# Designing an antibody Fv against an archaeal winged helix protein

The target was the ArnR1-like winged helix-turn-helix domain-containing protein from Archaea.

Target sequence: MMAMGSKRDRVEIMAEILGLCSKPRTKTRVMYGTNLSWKMLKHYLSYMQEHGLLELENNSTKYVTTKRGQDFVEKWSELKALF

Starting Fv, numbered sequentially along each chain: VH: EVQLVESGGGLVQPGGSLRLSCAASGFTFSDSFMNWVRQAPGKGLEWVGEIIDKDNGGTTHYAESVKGRFTISRDDSKNSLYLQMNSLKTEDTAVYYCARAETDDGGGEYRPYGFDPWGQGTTVTVSS VL: DIVMTQTPLSLSVTPGQPASISCKSSQSLVASNGNILLNWVLQKPGQSPQRLIYEASNRASGVPDRFSGSGSGTDFTLKISRVEAEDVGVYYCMQLYDDPTFGQGTKLEIK

A model of the two together, with the target as the first chain:
Amino acid sequence: MMAMGSKRDRVEIMAEILGLCSKPRTKTRVMYGTNLSWKMLKHYLSYMQEHGLLELENNSTKYVTTKRGQDFVEKWSELKALF
Amino acid sequence: EVQLVESGGGLVQPGGSLRLSCAASGFTFSDSFMNWVRQAPGKGLEWVGEIIDKDNGGTTHYAESVKGRFTISRDDSKNSLYLQMNSLKTEDTAVYYCARAETDDGGGEYRPYGFDPWGQGTTVTVSS
Amino acid sequence: DIVMTQTPLSLSVTPGQPASISCKSSQSLVASNGNILLNWVLQKPGQSPQRLIYEASNRASGVPDRFSGSGSGTDFTLKISRVEAEDVGVYYCMQLYDDPTFGQGTKLEIK
């Protein structure tokens, strides 16, 4: 039985996006890997870019996880291991 | 009945241009993610590119082999998908299929159901 | 690009016998949420490709239950429990984890 209910929390969704974008990915590939609707994906991408977790490659439609985003994923993984 | 019909294939010389069309019916085309896939004679399938629905930004993405030469567009008022092919090379010779990427499960989630339907294909021959 | 390698590339099967097709990817196709971004596609002689299996193991609508998909990570298998004449064609695996790529195809023939 999953410890989480039917919906993922926001932190887990951000970690999923950051994991997928460890290599540059289009929003279509992120959408497939997270099952997010476009509305939800736009929200997360905007938020995560604003907070420096994620960025667009130069002159590209591909998102890539920043160093700060990598640190976020590592810390979240360490935190999850306590529960 | 969900259907895709490609047209516009033909014989063209290297360096030439050709525009393919794909007519859709039986589903809400404006909500769809659309793809082009090609198959060279006697060879396997090769993805060419995608265009997503306009509510999701209408963005396109292409295989490296065609990037800069091919442009995908859509006209939702005509339920039509297009592939503009420029600077054609002999290795672009193939049957070209349009295909819908089925993603919606009815619950507002986008899932990777794969491509369904596929059109019947249109043949492009690039030869001197 | 994610490389998809199919084995065998050609397969001759007596009607009623099982068949198995392997597909290996150059990297994991499993997203962090557990989605397995692997499809199987069938192209019958003279026809357009058709969807067979999505998310590694789910049969598309209208696909007979003699077809089954399995696998995770980088190793995937398509099995046909009892091959019929109508199953002749070329089987492709396809990944959606990144820009879509296909395996080379496996041609299934009846002996």
């Amino acid at each position: 039985m999953m410890a989480m209910g039917s919906k993922r929390d926001r932190v887990e969704i951000m970690a999923e996006i950051l994991g997928l974008c460890s290599k540059p990915r289009t929003k279509t590939r992120v959408m497939y890997g997270t099952n997010l609707s476009w509305k939800m994906l736009k929200h997360y991408l905007s938020y995560m870019q604003e907070h420096g977790l994620l960025e667009l490659e130069n002159n590209s439609t591909k998102y890539v996880t920043t160093k700060r985003g990598q640190d976020f994923v590592e810390k979240w993984s360490e935190l999850k291991a306590l529960f | 009945e969900v259907q895709l019909v490609e047209s516009g294939g033909g014989l063209v010389q290297p360096g030439g241009s050709l525009r393919l069309s794909c007519a859709a019916s039986g589903f809400t085309f404006s909500d769809s993610f659309m793809n082009w896939v090609r198959q060279a004679p006697g060879k396997g399938l090769e993805w060419v590119g995608e265009i997503i629905d306009k509510d999701n930004g209408g963005t396109t993405h292409y295989a490296e082999s065609v990037k800069g030469r091919f442009t995908i567009s859509r006209d939702d008022s005509k339920n039509s998908l297009y592939l503009q092919m420029n600077s054609l090379k002999t290795e672009d010779t193939a049957v070209y299929y349009c295909a819908r990427a089925e993603t919606d499960d009815g619950g507002g989630e986008y899932r990777p159901y794969g491509f369904d339907p596929w059109g019947q294909g249109t043949t492009v021959t690039v030869s001197s | 690009d994610i490389v998809m390698t199919q084995t065998p590339l050609s397969l001759s099967v007596t009607p009623g016998q099982p068949a198995s097709i392997s597909c290996k990817s150059s990297q994991s196709l499993v997203a962090s949420n557990g989605n397995i971004l692997l499809n199987w596609v069938l192209q019958k002689p003279g026809q357009s490709p058709q969807r067979l299996i999505y998310e590694a193991s789910n049969r598309a609508s209208g696909v007979p239950d003699r077809f089954s998909g399995s696998g995770s990570g980088t190793d995937f298998t398509l099995k046909i429990s009892r091959v019929e004449a109508e199953d002749v064609g070329v089987y492709y695996c396809m990944q959606l984890y990144d820009d879509p790529t296909f395996g080379q195809g496996t041609k299934l023939e009846i002996k």

All structures and changes in binding were predicted by computation, and none was confirmed by measurement.

## The heavy-chain loops and light CDR-L1

Step 1 combined heavy F33P in CDR-H1 with heavy Y110F in CDR-H3. The starting design had no reliable pose, so the old contacts were unknown. The substitutions were predicted to be about neutral for affinity, and the start remained the incumbent. Heavy F110 rested against target M31 and W38, while heavy P33 only grazed W38. Those nonpolar contacts apparently added too little to matter.

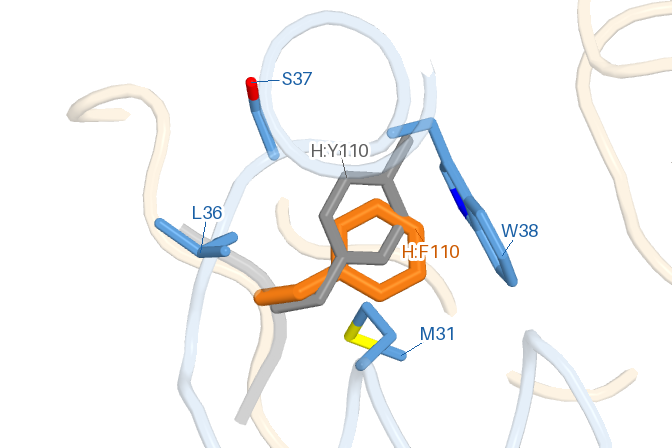
Heavy Y110F, with the old side chain in gray, the new one in orange, and target M31, L36, S37 and W38 in blue. Here and below, any dashes link polar atoms that lie close in one sampled model; the text goes by what most predictions agree on, which may be fewer bonds.

Step 2 tried heavy E50D in CDR-H2, heavy A101V in CDR-H3 and light S32N in CDR-L1, again with no known starting contacts. My read on the prediction: probably a loss in affinity. The variant could not be placed reliably either, so no contacts explained the result.

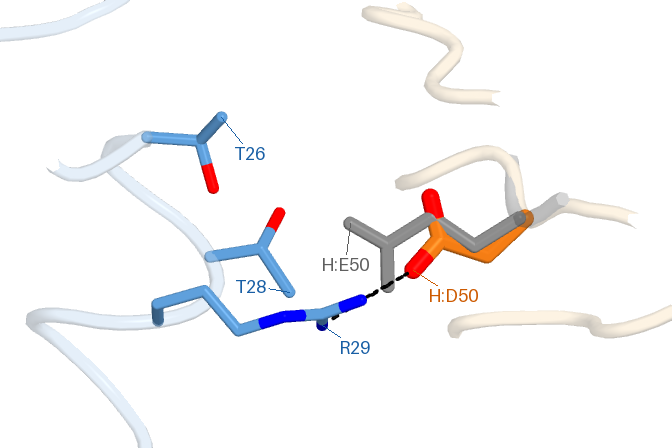
Heavy E50D beside target T26, T28 and R29.

Step 3 made heavy G108D in CDR-H3 and light N33K in CDR-L1, still on the unplaced starting design. This variant was predicted to be a far better binder than the incumbent and replaced it. Heavy D108 hydrogen-bonded to target S37, including backbone to backbone, and lay against M40. Light K33 made a backbone hydrogen bond to target N35 and touched R8 despite their like charges. The two loops probably helped fix the pose by holding the same target loop, though neither mutation was tested alone.

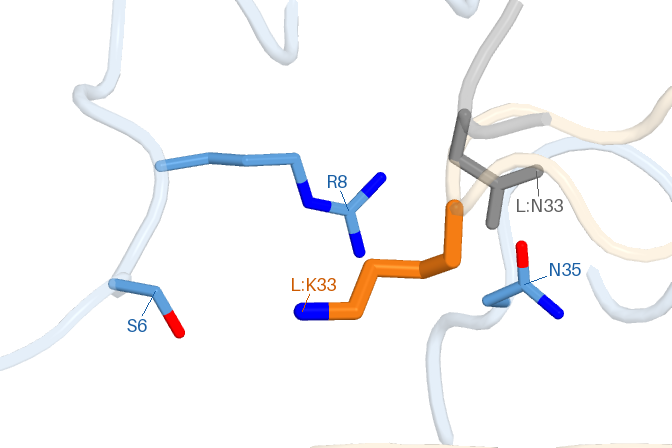
Light N33K near target S6, R8 and N35, with the old binder laid onto the new pose.

## Around target M31, N35 and W38

Step 4 brought heavy N56D, heavy Y110H and light L96I. Heavy N56, in CDR-H2, had a backbone hydrogen bond to target K27 and touched W38. Heavy Y110 lay against target M31, Y32 and L36 and hydrogen-bonded to N35, while light L96, in CDR-L3, met target Y32. Once these mutations were made, the modelled grip was far looser than the incumbent's.

Heavy D56 only brushed target K27 and K42. Heavy H110 kept target M31 and Y32 but lost L36, and light I96 still met Y32. Light S32 and K33 also lost backbone hydrogen bonds to target N35. Added charge and polarity may have suited the nonpolar surface around target M31 and W38 poorly.

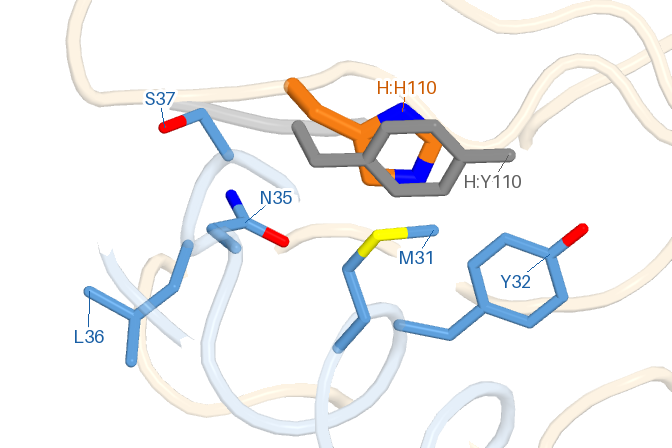
Heavy Y110H among target M31, Y32, N35, L36 and S37.

Step 5 revisited the same heavy positions with N56H and Y110F, and added light A31S, where alanine had touched target G33. With these applied, binding was predicted to strengthen, and the variant became the incumbent.

Heavy H56 kept target K27 and W38 and also reached M31. Heavy F110 retained target M31, Y32 and the bonds to N35, and light S31 added its own hydrogen bond to that asparagine. Heavy D55 and D105 gained hydrogen bonds to target W38. Ring packing and extra polar contacts plausibly shared the credit.

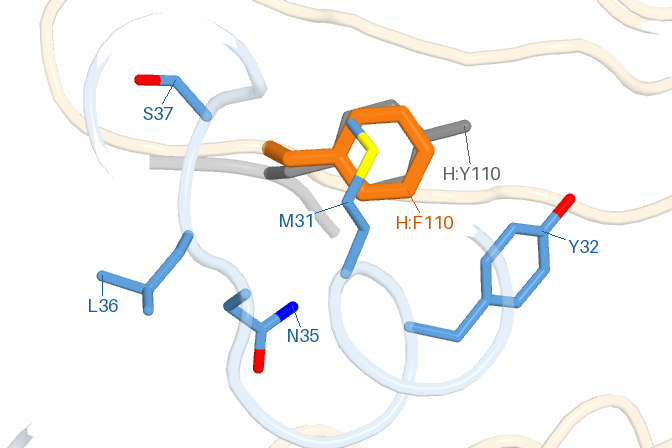
Heavy Y110F among target M31, Y32, N35, L36 and S37.

## The target's basic patch and neighboring helix

Step 6 paired heavy E50T with light D98Y in CDR-L3. Heavy E50 had hydrogen-bonded to target T28 and formed a salt bridge with R29, while light D98 bridged to target R25. The substitutions sharply reduced predicted affinity. No dependable pose remained, probably because two acidic partners for the target's arginines had gone at once.

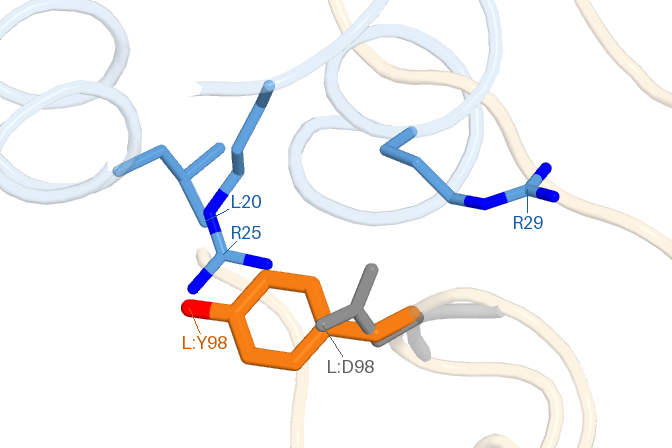
Light D98Y laid onto the earlier pose, near target L20, R25 and R29.

Step 7 made heavy F33Y and light S31D. Heavy F33 had rested on target T28, and light S31 had touched target G33 and hydrogen-bonded to N35. My read on this pair: probably a large loss in computed affinity. The variant had no trustworthy pose to inspect. An added hydroxyl or a carboxylate may have been hard to accommodate at these contacts.

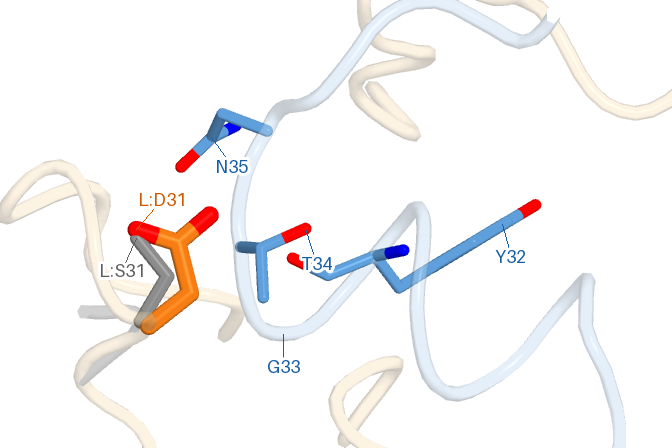
Light S31D laid onto the earlier pose, near target Y32, G33, T34 and N35.

Step 8 introduced light N35D and light D98N. Light N35, in CDR-L1, had hydrogen-bonded to the target's own N35, and light D98 had paired with target R25. The variant was a far worse predicted binder than the incumbent. Light D35 kept its hydrogen bond, but light N98 only skimmed target R25 and R29, and bonds elsewhere to E16, T28 and S37 disappeared. The missing salt bridge was the likeliest cause, since asparagine has roughly aspartate's shape without its charge.

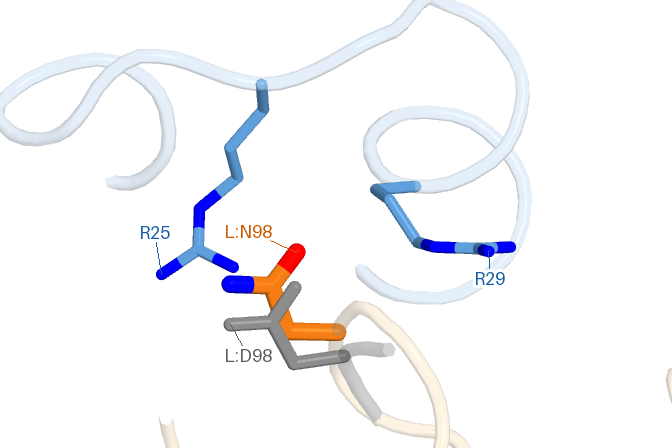
Light D98N beside target R25 and R29.

Step 9 combined heavy F33L, light S32F and light L37I. Heavy F33 had contacted target T28, light S32 had hydrogen-bonded to target E16 and G33, and light L37 had touched target Y32. With the three made, the binder was expected to grip far more loosely than the incumbent.

Light F32 lay against target E16, L20 and T34 and kept the backbone pairing with G33, but serine's side-chain hydrogen bonds were gone. Heavy L33 left target T28 and hardly reached Y32, which light I37 still touched. The added bulk apparently could not repay the lost contacts.

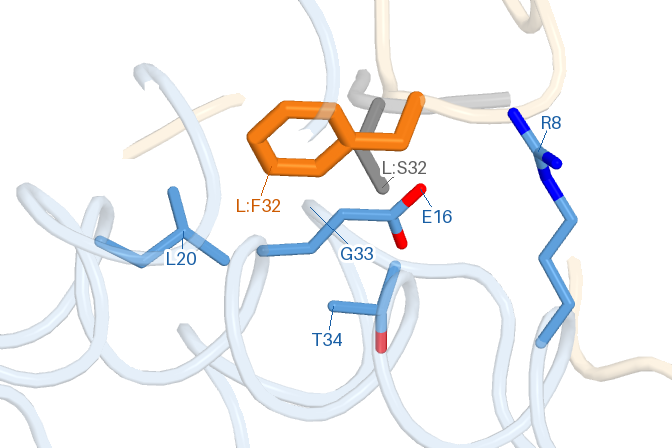
Light S32F among target R8, E16, L20, G33 and T34.

Step 10 replaced two aromatics through heavy F110L and light Y97L. Heavy F110 had covered target M31, Y32 and N35, and light Y97, in CDR-L3, had leaned on target L20. When both were applied, modelled binding weakened. Heavy L110 kept target Y32 and the bonds to N35 but lost M31. Light L97 traded target L20 for a backbone hydrogen bond to R25, and heavy D105 let go of target S37 and W38. Leucine probably lacked the reach of the rings.

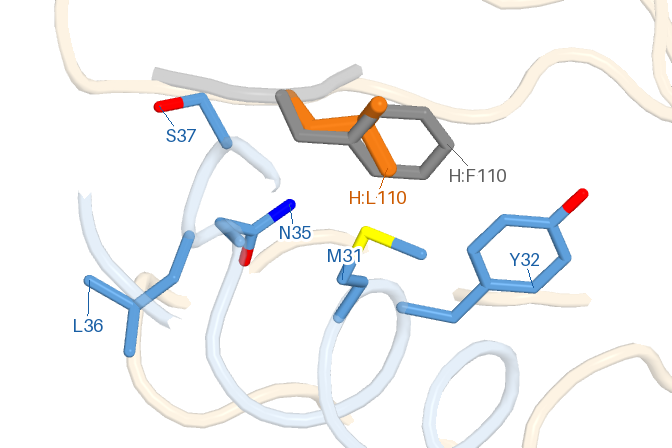
Heavy F110L among target M31, Y32, N35, L36 and S37.

## CDR-H2 and CDR-L3 around target R29

Step 11 made heavy E50M and heavy I52L, both in CDR-H2. The glutamate had held target T28 and R29, whereas the isoleucine had only grazed K27 and T28. The substitutions were predicted to reduce affinity greatly, and no reliable pose emerged. Methionine has about the length of glutamate but cannot form its salt bridge, which made it the stronger suspect.

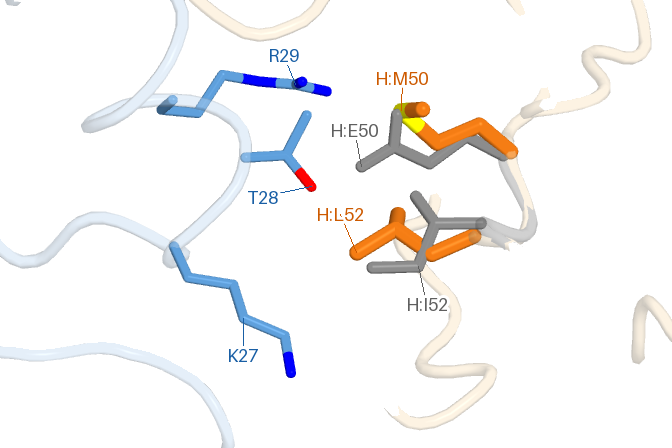
Heavy E50M and I52L laid onto the earlier pose, near target K27, T28 and R29.

Step 12 changed that glutamate again with heavy E50Y, alongside light Y97Q at the contact with target L20. Here was my read on the prediction: probably a large loss in affinity. The complex was too uncertain to assign contacts. Giving up both a charge pair and a nonpolar contact was a plausible cause.

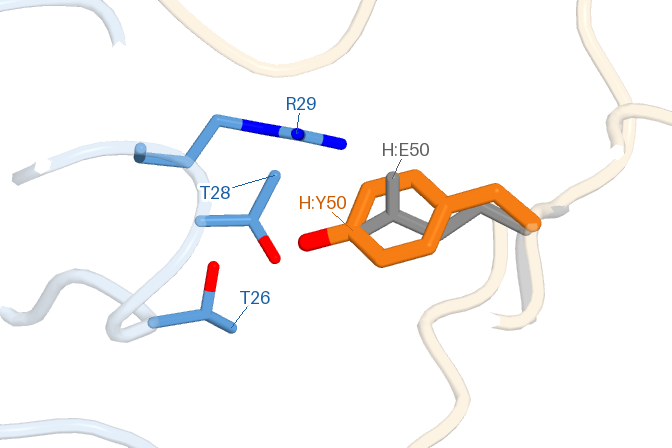
Heavy E50Y laid onto the earlier pose, near target T26, T28 and R29.

Step 13 brought heavy F33G, heavy T59L and light D99W. Heavy F33 had sat on target T28, heavy T59 had scarcely met target K27, and light D99 had supplied another salt bridge to target R29. This variant was computed to be a much worse binder than the incumbent and could not be placed with confidence. Glycine removed a packing surface and tryptophan put bulk where a charge had been, so either could have been responsible.

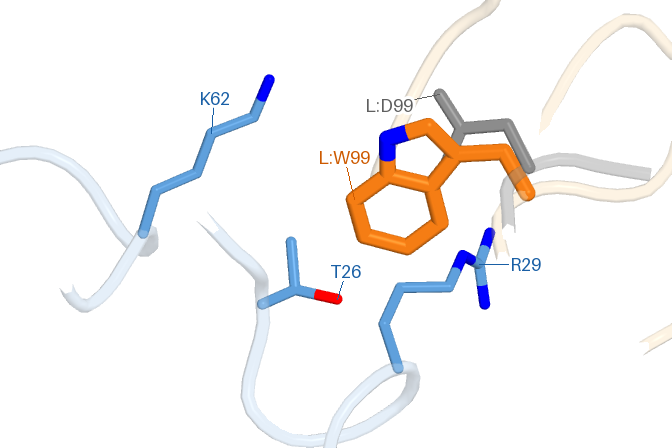
Light D99W laid onto the earlier pose, near target T26, R29 and K62.

## Around target Y32 and R8

Step 14 combined heavy P112Q in CDR-H3 with light K33W and light L96F. Heavy P112 and light L96 had both pressed against target Y32, and light K33 had lain along target R8 and N35. Once these were made, the predicted grip was far looser than the incumbent's, with no settled pose. Larger side chains may have crowded target Y32, although the tryptophan could also have contributed.

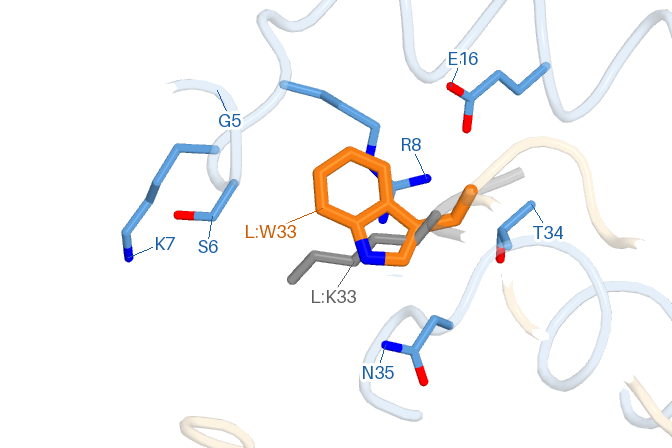
Light K33W near target K7, R8, E16, T34 and N35.

Step 15 introduced two acids, heavy I52E and light K33D. Heavy I52 had made only marginal contact with target K27 and T28, and light K33 had sat close to the like-charged target R8. With both applied, binding was expected to weaken.

Heavy E52 nevertheless gained a salt bridge to target K27 and a hydrogen bond to T28, and light D33 still touched target R8 and N35. Heavy E50 lost its hold on target T28, perhaps displaced by the nearby acid. The contacts did not fully explain the loss, and matching charges alone would have been a poor guide.

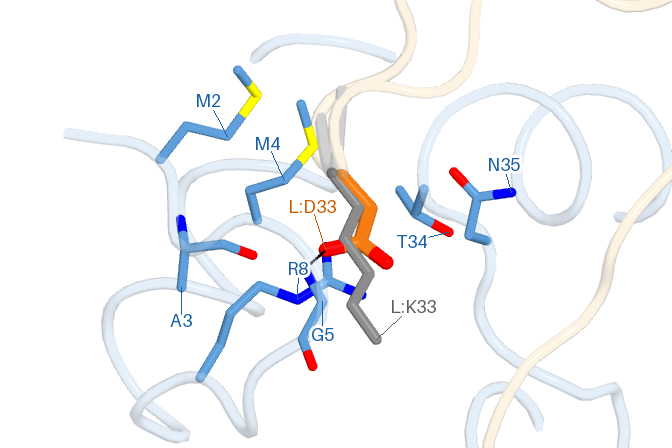
Light K33D near target M4, G5, R8, T34 and N35.

## The CDR-L3 and CDR-H3 loops

Step 16 made heavy P112A, light D98T and light P100G. The old residues had, respectively, touched target Y32, bridged to R25 and grazed R29. The substitutions strongly reduced modelled affinity. Heavy A112 still met target Y32, while light G100 had no consistent contact. Light T98 touched target R25 and made a backbone hydrogen bond to R29, but the salt bridge was gone. Losing that charge probably hurt, and removing two prolines may have loosened the loops.

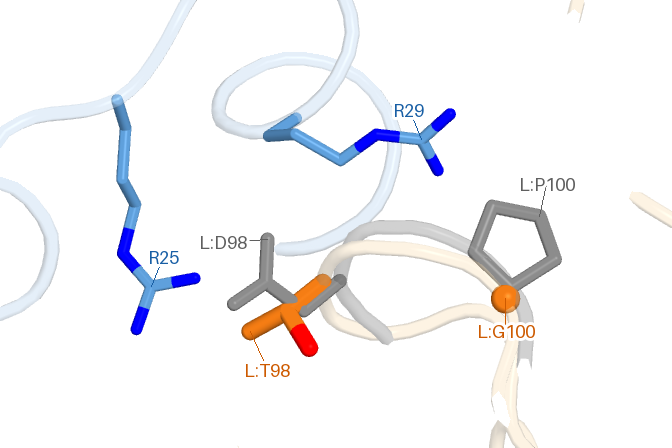
Light D98T and P100G beside target R25 and R29.

Step 17 paired heavy D105E with light Y97F. Heavy D105 had touched target S37 and hydrogen-bonded to the W38 backbone, and light Y97 had rested on target L20. My read: probably a gain in predicted affinity, and the variant became the incumbent.

Both new residues kept those contacts. Heavy D108 regained its backbone pairing with target S37, while heavy E50 and D55 lost hydrogen bonds to target T28 and W38, respectively. The longer acid may have let CDR-H3 settle better, or phenylalanine may have suited target L20, but the two effects were not separated.

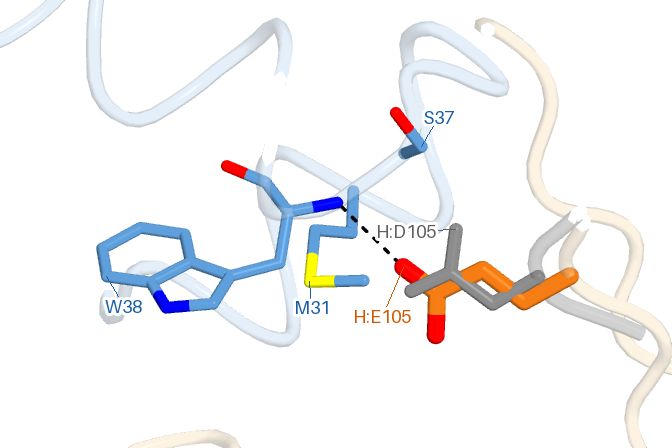
Heavy D105E beside target M31, S37 and W38.

## The whole interface

The best design came from step 17 and was predicted to bind far better than the start. It carried heavy N56H, D105E, G108D and Y110F, together with light A31S, N33K and Y97F.

Final sequence: VH: EVQLVESGGGLVQPGGSLRLSCAASGFTFSDSFMNWVRQAPGKGLEWVGEIIDKDHGGTTHYAESVKGRFTISRDDSKNSLYLQMNSLKTEDTAVYYCARAETDEGGDEFRPYGFDPWGQGTTVTVSS VL: DIVMTQTPLSLSVTPGQPASISCKSSQSLVSSKGNILLNWVLQKPGQSPQRLIYEASNRASGVPDRFSGSGSGTDFTLKISRVEAEDVGVYYCMQLFDDPTFGQGTKLEIK

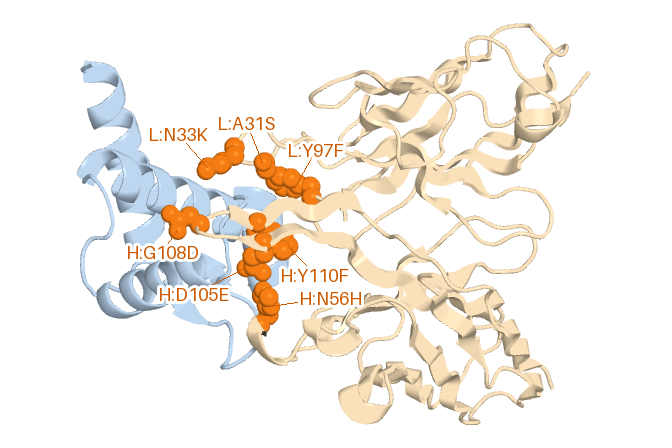
The whole final complex, with the target in pale blue, the binder in pale orange and side chains that differ from the start as orange spheres.

The predictions favored acids facing the target's basic patch: heavy E50 and light D99 against R29, and light D98 against K23 and R25. Along target N35 to W38, they favored hydrogen bonds, many involving backbone, from heavy E105, G107, D108 and F110. Small polar residues suited CDR-L1, where light S31 and N35 met target N35, and light S32 met target E16 and G33.

For packing, the preferred design placed rings at heavy 33 against target T28, at heavy 56 and 110 against target M31, and at light 97 against target L20. Heavy F110 and P112 and light L37 and L96 surrounded target Y32.

The predictions argued against neutralizing the acids at the basic patch, trading the contact aromatics for leucine, adding bulk at light 32 or around target Y32, and adding acids merely because a target lysine or arginine lay nearby. Every step changed several residues, so these preferences for individual positions remained inferences.